A tyrosine on a strand of the target, touched by several side chains of a nanobody's CDR3 loop, is the landmark of this binding site. The target is a DUF427 domain-containing protein from an unclassified Marinomonas, possibly just one domain of it.

Target sequence: MLKKAPGFIDNPLHKIVITPSNTTAKVSYEGHVIAMSSHLLILDEAGLSKVVYIPVKDIKMSLLAENQHKTYCPYKGHASYWSLMLEKKTIENLAWGYKSPFLECESLINHLAFYQNKVEIELIG

Starting nanobody: DVQLVESGGGLVQPGGSLRLSCAASGRTSSIYTMGWFRQAPGKAREFVVAIDRFGNTQDAVSLEGRFTISRDNAKNTVYLQINSLRPEDTAVYYCASLMSGHGSIDTDESNVDYWGQGTLVTVSS

Predicted starting complex, target first:
Amino acid sequence: MLKKAPGFIDNPLHKIVITPSNTTAKVSYEGHVIAMSSHLLILDEAGLSKVVYIPVKDIKMSLLAENQHKTYCPYKGHASYWSLMLEKKTIENLAWGYKSPFLECESLINHLAFYQNKVEIELIG
Amino acid sequence: DVQLVESGGGLVQPGGSLRLSCAASGRTSSIYTMGWFRQAPGKAREFVVAIDRFGNTQDAVSLEGRFTISRDNAKNTVYLQINSLRPEDTAVYYCASLMSGHGSIDTDESNVDYWGQGTLVTVSS
Repeated sequence: MLKKAPGFIDNPLHKIVITPSNTTAKVSYEGHVIAMSSHLLILDEAGLSKVVYIPVKDIKMSLLAENQHKTYCPYKGHASYWSLMLEKKTIENLAWGYKSPFLECESLINHLAFYQNKVEIELIG
Repeated sequence: DVQLVESGGGLVQPGGSLRLSCAASGRTSSIYTMGWFRQAPGKAREFVVAIDRFGNTQDAVSLEGRFTISRDNAKNTVYLQINSLRPEDTAVYYCASLMSGHGSIDTDESNVDYWGQGTLVTVSS
């Protein structure tokens, strides 16, 4: 049972809208394809730049390793982080996801998003 | 681009207080999070405190609430109030900004987009 987000008690006008999209996203790092999906969730939060969430089933999870880094959002919950593990380098904490998001963001379960400054994200129309 | 300029460092006695400032310029409307890290002599750089564009704050638990962040949006400036200073607070304090808006305050320095030059705080009897 997911809990309600406490942030909306203090800030009831804070807005999060999560919308499905059939646009294809390709995530890569230096030619290594990490993810490709046409089953995206687009998160639009309070006027911030939109964030693309990709289903884990469409992510090459064998290239990723979860670590102990965590952050907290009073609207979404505790975020877990993954690093990209290549043969000669590690790109730390380039992806995040919510394993047990607050109820208002429950659709984010089993999705990851990627930092745009650490990967190449291409939207293919 | 974003430029961050710290000020307010100096020599203080144990038990004293100090206020650091960090003024942001450039593409400031795109900043999601501003905050502070510090690096004591011979130590790794560590997270201190941050504030996001919605006013949510997070501080390092080990600092026991002695470090308070506030923001003046009209001046694109954040302030770090340091109270009850101890010799172990001696460090170079760095302003940091993250441009990515994924809805949580990220305490991992590898995800910082822009750094200030640092300002030295020395606590000595």

Every structure and binding effect here is computed rather than measured. Numbering runs sequentially along each chain, without an antibody scheme.

That tyrosine is target Y115. Around it, CDR3 hydrogen-bonds to target H69, T71, Y81, N93, N117 and K118, while CDR1 and CDR2 gather around target L48. Each candidate mutates the incumbent, the best nanobody so far.

## Candidate 1

In which direction does N56Y push predicted binding?

Result: Upward, and this becomes the incumbent. In CDR2, the asparagine only grazes target N11, P74 and Y75, whereas the tyrosine rests against target Y72 and P74. A broad ring plausibly suits that aromatic and proline surface. CDR3 also adjusts: the G103 backbone gains a hydrogen bond to target K76, while binder S100 and H102 shed contacts.

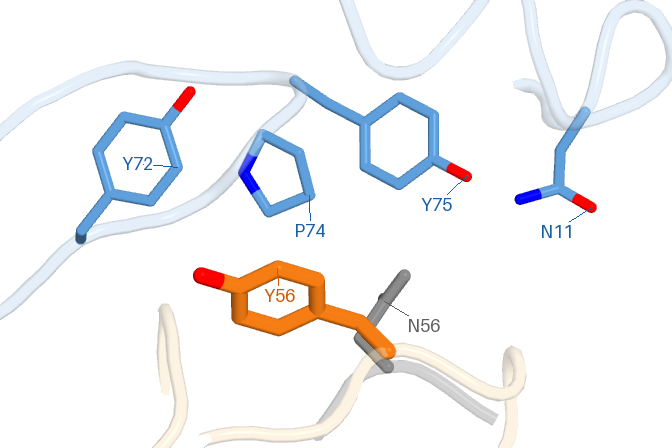
N56Y beside target Y72 and P74, with the old side chain gray, the new one orange and target residues blue. Dashes in these pictures mark polar contacts in a single prediction; the text follows the consensus of the predictions, so the two can differ.

## Candidate 2

Which better describes N111M in the predictions: a stronger binder than the incumbent, or a weaker one?

Result: A far weaker one. N111 in CDR3 lies against target Y115 and hydrogen-bonds to target K118 and the N93 backbone. Methionine lacks the amide that makes those bonds, a likely cause, though the variant cannot be reliably placed on the target.

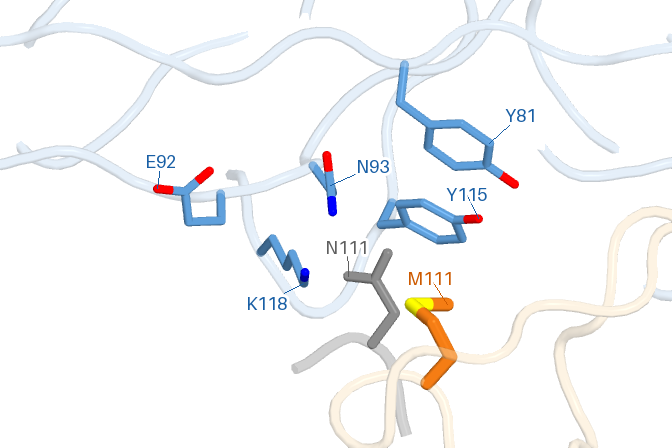
N111M near target N93, Y115 and K118.

## Candidate 3

Weaker or stronger: the modelled binder with D108Q?

Result: Much weaker. D108 in CDR3 touches target H69 and N93, hydrogen-bonding to the latter. Glutamine is longer and uncharged, so reach or charge may matter, but its own contacts are uncertain.

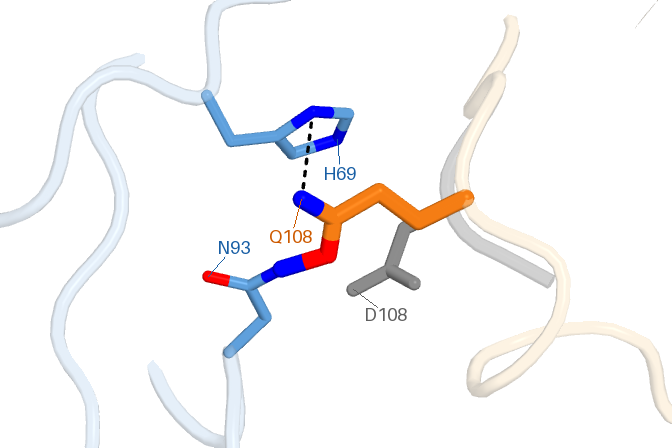
D108Q beside target H69 and N93.

## Candidate 4

Claim: the variant with N111Y and D113L binds about as well as the incumbent. True or false?

Result: False; it is predicted to bind far worse. These CDR3 mutations remove the N111 amide and the aspartate that hydrogen-bonds to target N117. No dependable complex emerges, and either loss could be responsible.

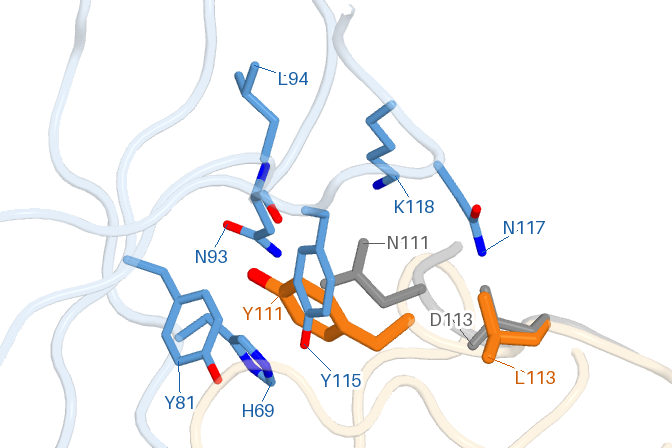
N111Y and D113L laid onto the incumbent's pose, near target N93, Y115, N117 and K118.

## Candidate 5

Is predicted binding better after G101K, or not?

Result: Not; it is far worse. G101 in CDR3 brushes target S49, V51, W96 and Q116. A long, charged lysine may find no room there, although the variant's position is too uncertain to tell.

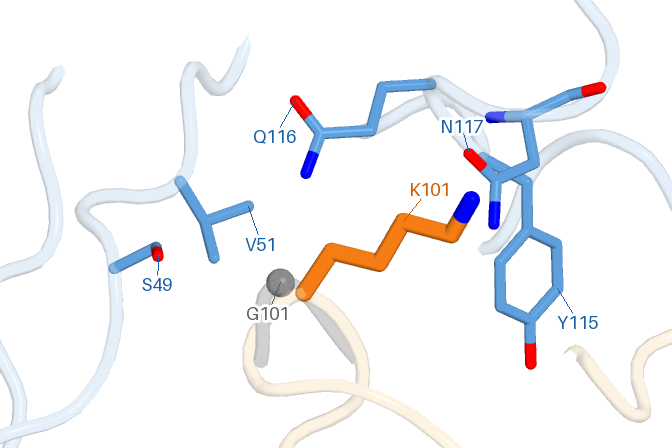
G101K laid onto the incumbent's pose, near target S49, V51 and Q116.

## Candidate 6

In which direction do F54D and S104T push computed binding?

Result: Downward. F54 in CDR2 covers target H14, A46 and L48; aspartate instead touches target N11 and hydrogen-bonds to target H14 and Y75. In CDR3, threonine moves position 104's hydrogen bond from target T71 to the Y72 backbone. Binder H102 gains contacts, but binder R53 leaves target L48 and binder D113 leaves target N117. The new polar contacts may not repay the lost hydrophobic packing, though neither mutation is tested alone.

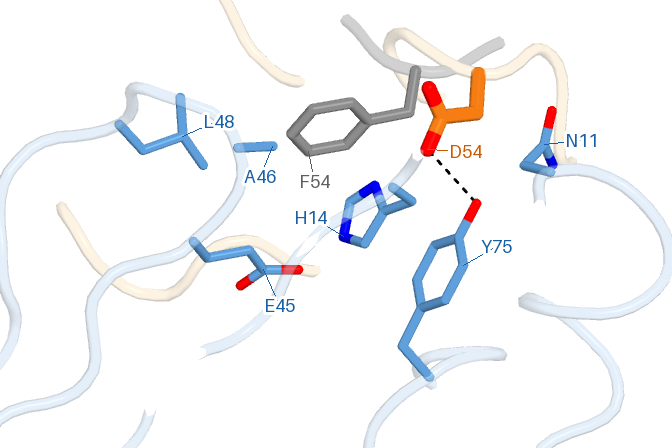
F54D among target N11, H14, A46, L48 and Y75.

## Candidate 7

Is the T33S variant expected to be a stronger binder than the incumbent, or a weaker one?

Result: A stronger one, and T33S is carried forward. Neither side chain at this CDR1 position steadily touches the target, and elsewhere binder D106 merely loses its packing against target Y81. The contacts do not explain the gain.

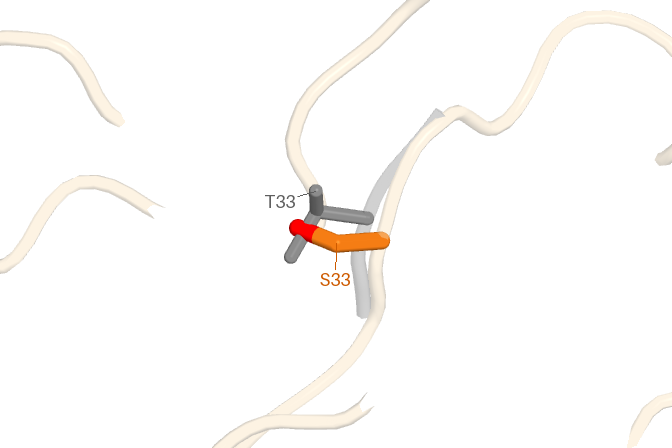
T33S, with no target residue close enough to be drawn.

## Candidate 8

Weaker or stronger: the binder with T107E?

Result: Far weaker, by prediction. T107 in CDR3 only skims target H69, and the variant has no trustworthy placement. The contacts say little, but another acid between binder D106 and D108 could disturb the loop by repulsion.

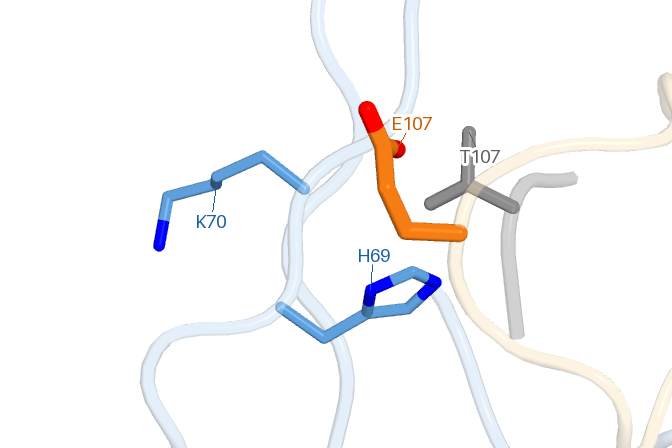
T107E laid onto the incumbent's pose, near target H69 and K70.

## Candidate 9

Claim: the D106W variant and the incumbent bind about equally. True or false?

Result: False; computed binding is much worse. D106 in CDR3 hydrogen-bonds to target H69 and Y115 and leans on target T71. Tryptophan cannot accept hydrogen bonds as a carboxylate does and is probably too bulky, though the bound arrangement remains unresolved.

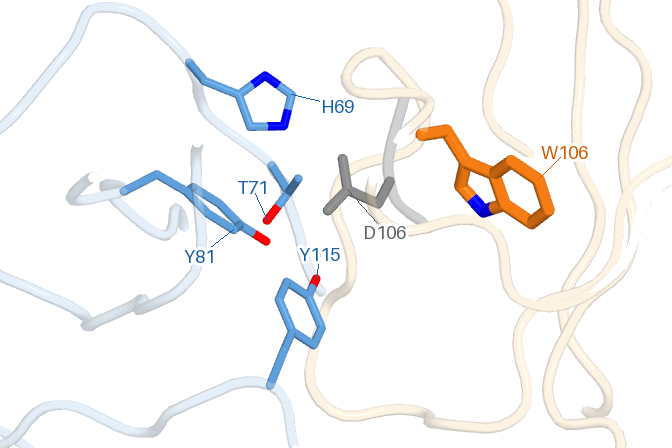
D106W laid onto the incumbent's pose, among target H69, T71, Y81 and Y115.

## Candidate 10

Is modelled binding better after R53F and I105H, or not?

Result: Not; it falls sharply. R53 in CDR2 rests on target L48, while I105 in CDR3 hardly reaches target T71. Phenylalanine might seem a good partner for leucine, but with paired mutations and no reliable structure, we cannot assign the blame.

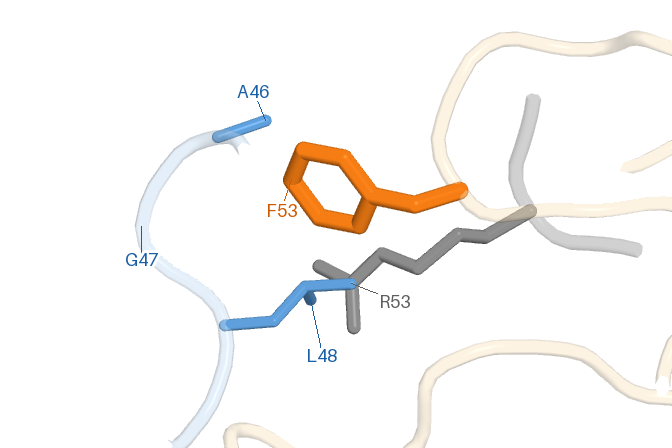
R53F beside target A46, G47 and L48.

## Candidate 11

Which way do I105Q and S110D push predicted binding?

Result: Steeply downward. Within CDR3, S110 hydrogen-bonds to target K118, and I105 grazes target T71. Aspartate could in principle pair with the lysine, yet no convincing complex appears. Like the previous candidate, this one makes position 105 more polar, hinting that isoleucine supports the loop, though neither candidate isolates that change.

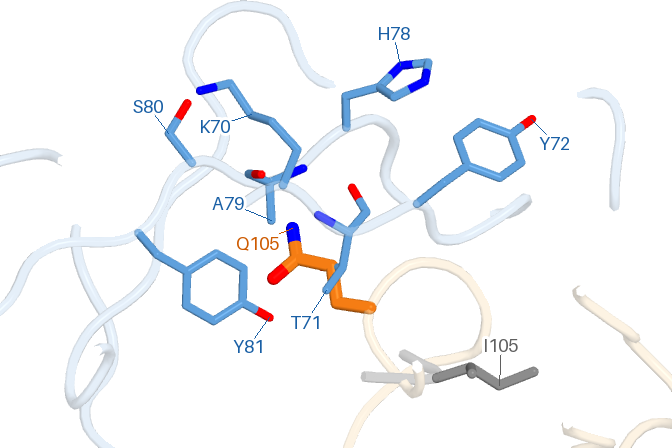
I105Q laid onto the incumbent's pose, near target T71, Y72 and Y81.

## Candidate 12

Which better describes the modelled G101V variant: a stronger binder than the incumbent, or a weaker one?

Result: A weaker one. Valine still only brushes target V51 and W96, while binder S104 loses target T71 and C73, and binder N111 loses its bond to the target N93 backbone. The drop is milder than with lysine, and together they suggest that CDR3 needs glycine's smallness or flexibility here.

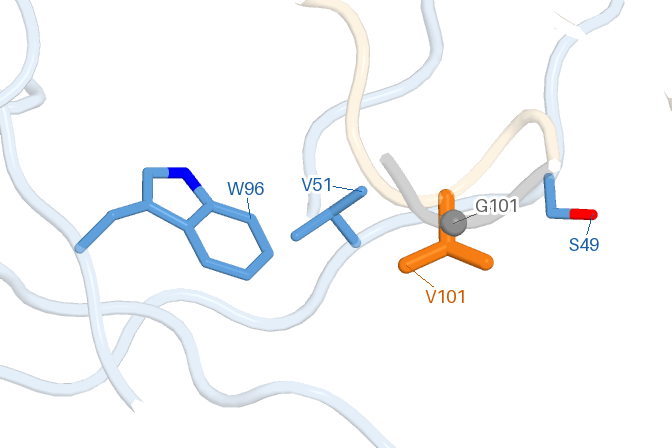
G101V near target S49, V51 and W96.

## Candidate 13

Weaker or stronger: the binder with N111Y alone?

Result: Predicted to be far weaker, even without D113L. The variant cannot be placed with confidence. Tyrosine, like methionine, is larger than asparagine and presumably cannot reproduce its bridge between target K118 and the N93 backbone.

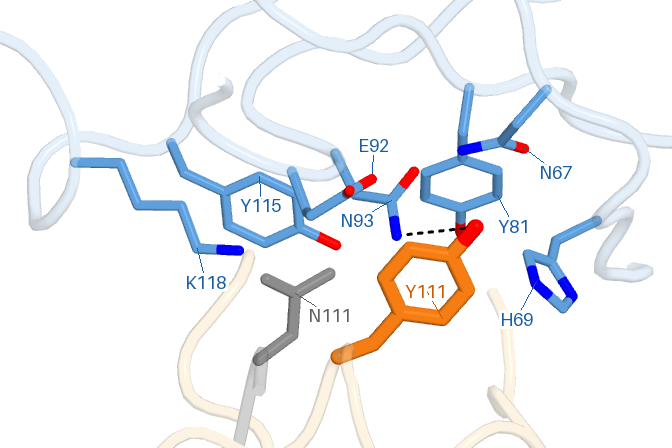
N111Y near target N93, Y115 and K118.

## Candidate 14

Claim: L98Q with S100D leaves binding about the same. True or false?

Result: False; predicted binding is far better, and both CDR3 mutations join the incumbent. Q98 lightly touches target Y115, where leucine had no steady contact. D100 keeps the serine's contact with target L48 and its hydrogen bonds to the side chain and backbone of target S49, and now also nestles against that residue.

Binder H102 gains a hydrogen bond to target Y81 and packing against target Y81 and W96, while binder S104 loses target T71 and C73. The pair may seat the loop better, but we cannot divide the credit.

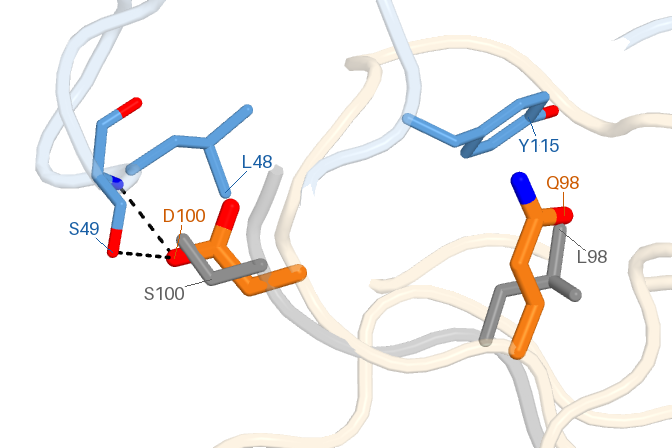
L98Q and S100D near target L48, S49 and Y115.

## Candidate 15

Is computed binding better after S104R, or not?

Result: Not; it is much worse. The CDR3 serine hydrogen-bonds to the target Y72 backbone. Arginine instead lies against target C73 and W96 and bonds to target Y81 and Y115. Binder D106 gains a bond to target Y81, but binder H102 loses its own, and binder D100 loses part of its hold on target S49. The long side chain seems to displace better interactions than it supplies.

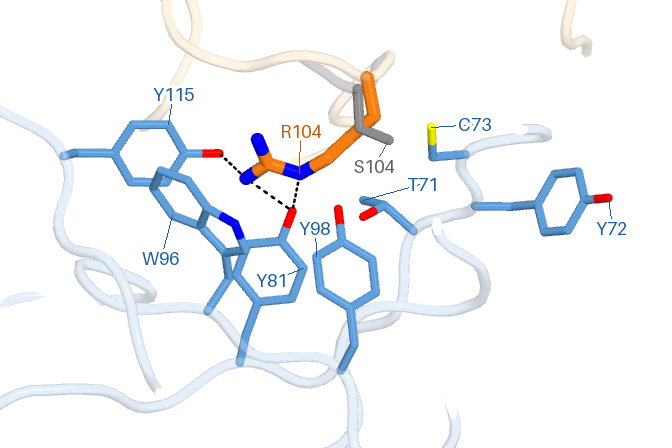
S104R among target Y72, C73, Y81, W96 and Y115.

## Candidate 16

In which direction do Y56F and M99D push predicted binding?

Result: Nowhere; it stays about level, and the incumbent remains. In CDR2, phenylalanine meets target Y72 and P74 as tyrosine does, suggesting that the ring matters more than the hydroxyl. Position 99 in CDR3 has no lasting target contact before or after.

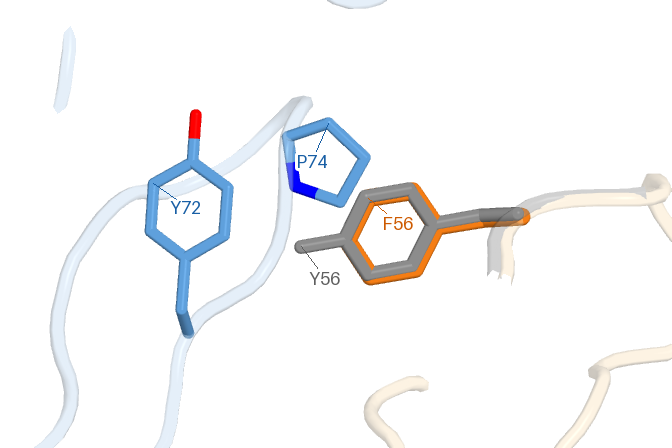
Y56F beside target Y72 and P74.

## What does this target want?

The best design is candidate 14, carrying T33S, N56Y, L98Q and S100D. It is predicted to bind far better than the start, with a confidently modelled interface.

Final nanobody: DVQLVESGGGLVQPGGSLRLSCAASGRTSSIYSMGWFRQAPGKAREFVVAIDRFGYTQDAVSLEGRFTISRDNAKNTVYLQINSLRPEDTAVYYCASQMDGHGSIDTDESNVDYWGQGTLVTVSS

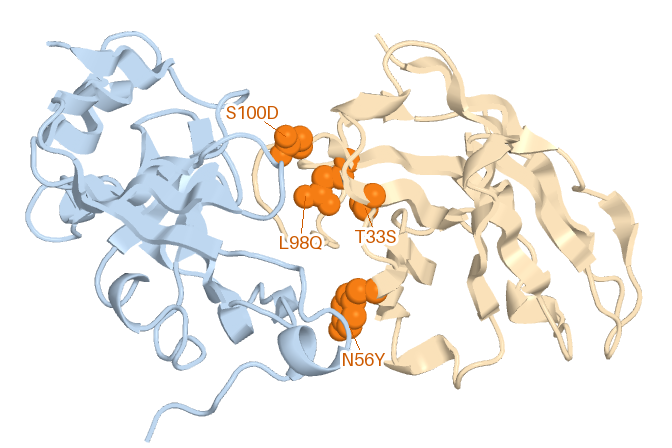
The final complex, with the target pale blue, the binder pale orange and side chains that differ from the start as orange spheres.

The predictions favor a binder that surrounds target L48 with Y32, R53 and F54, and lays an aromatic ring from position 56 against target Y72 and P74. They also prefer serine at binder position 33, for no evident reason.

In CDR3, they favor compact polar side chains: D100, accompanied by Q98, at target S49; H102 against target Y81, W96 and Y115; D106 and D108 near target H69; and N111 between target N93 and K118. Binder G103, S104, S110 and D113 complete the hydrogen-bond network.

They argue against bulkier residues at binder positions 101, 104, 106, 108 and 111, against glutamate at 107 and, less certainly, against polar replacements for binder F54 and I105. On this target, a new contact seems worth having only if CDR3 stays well seated.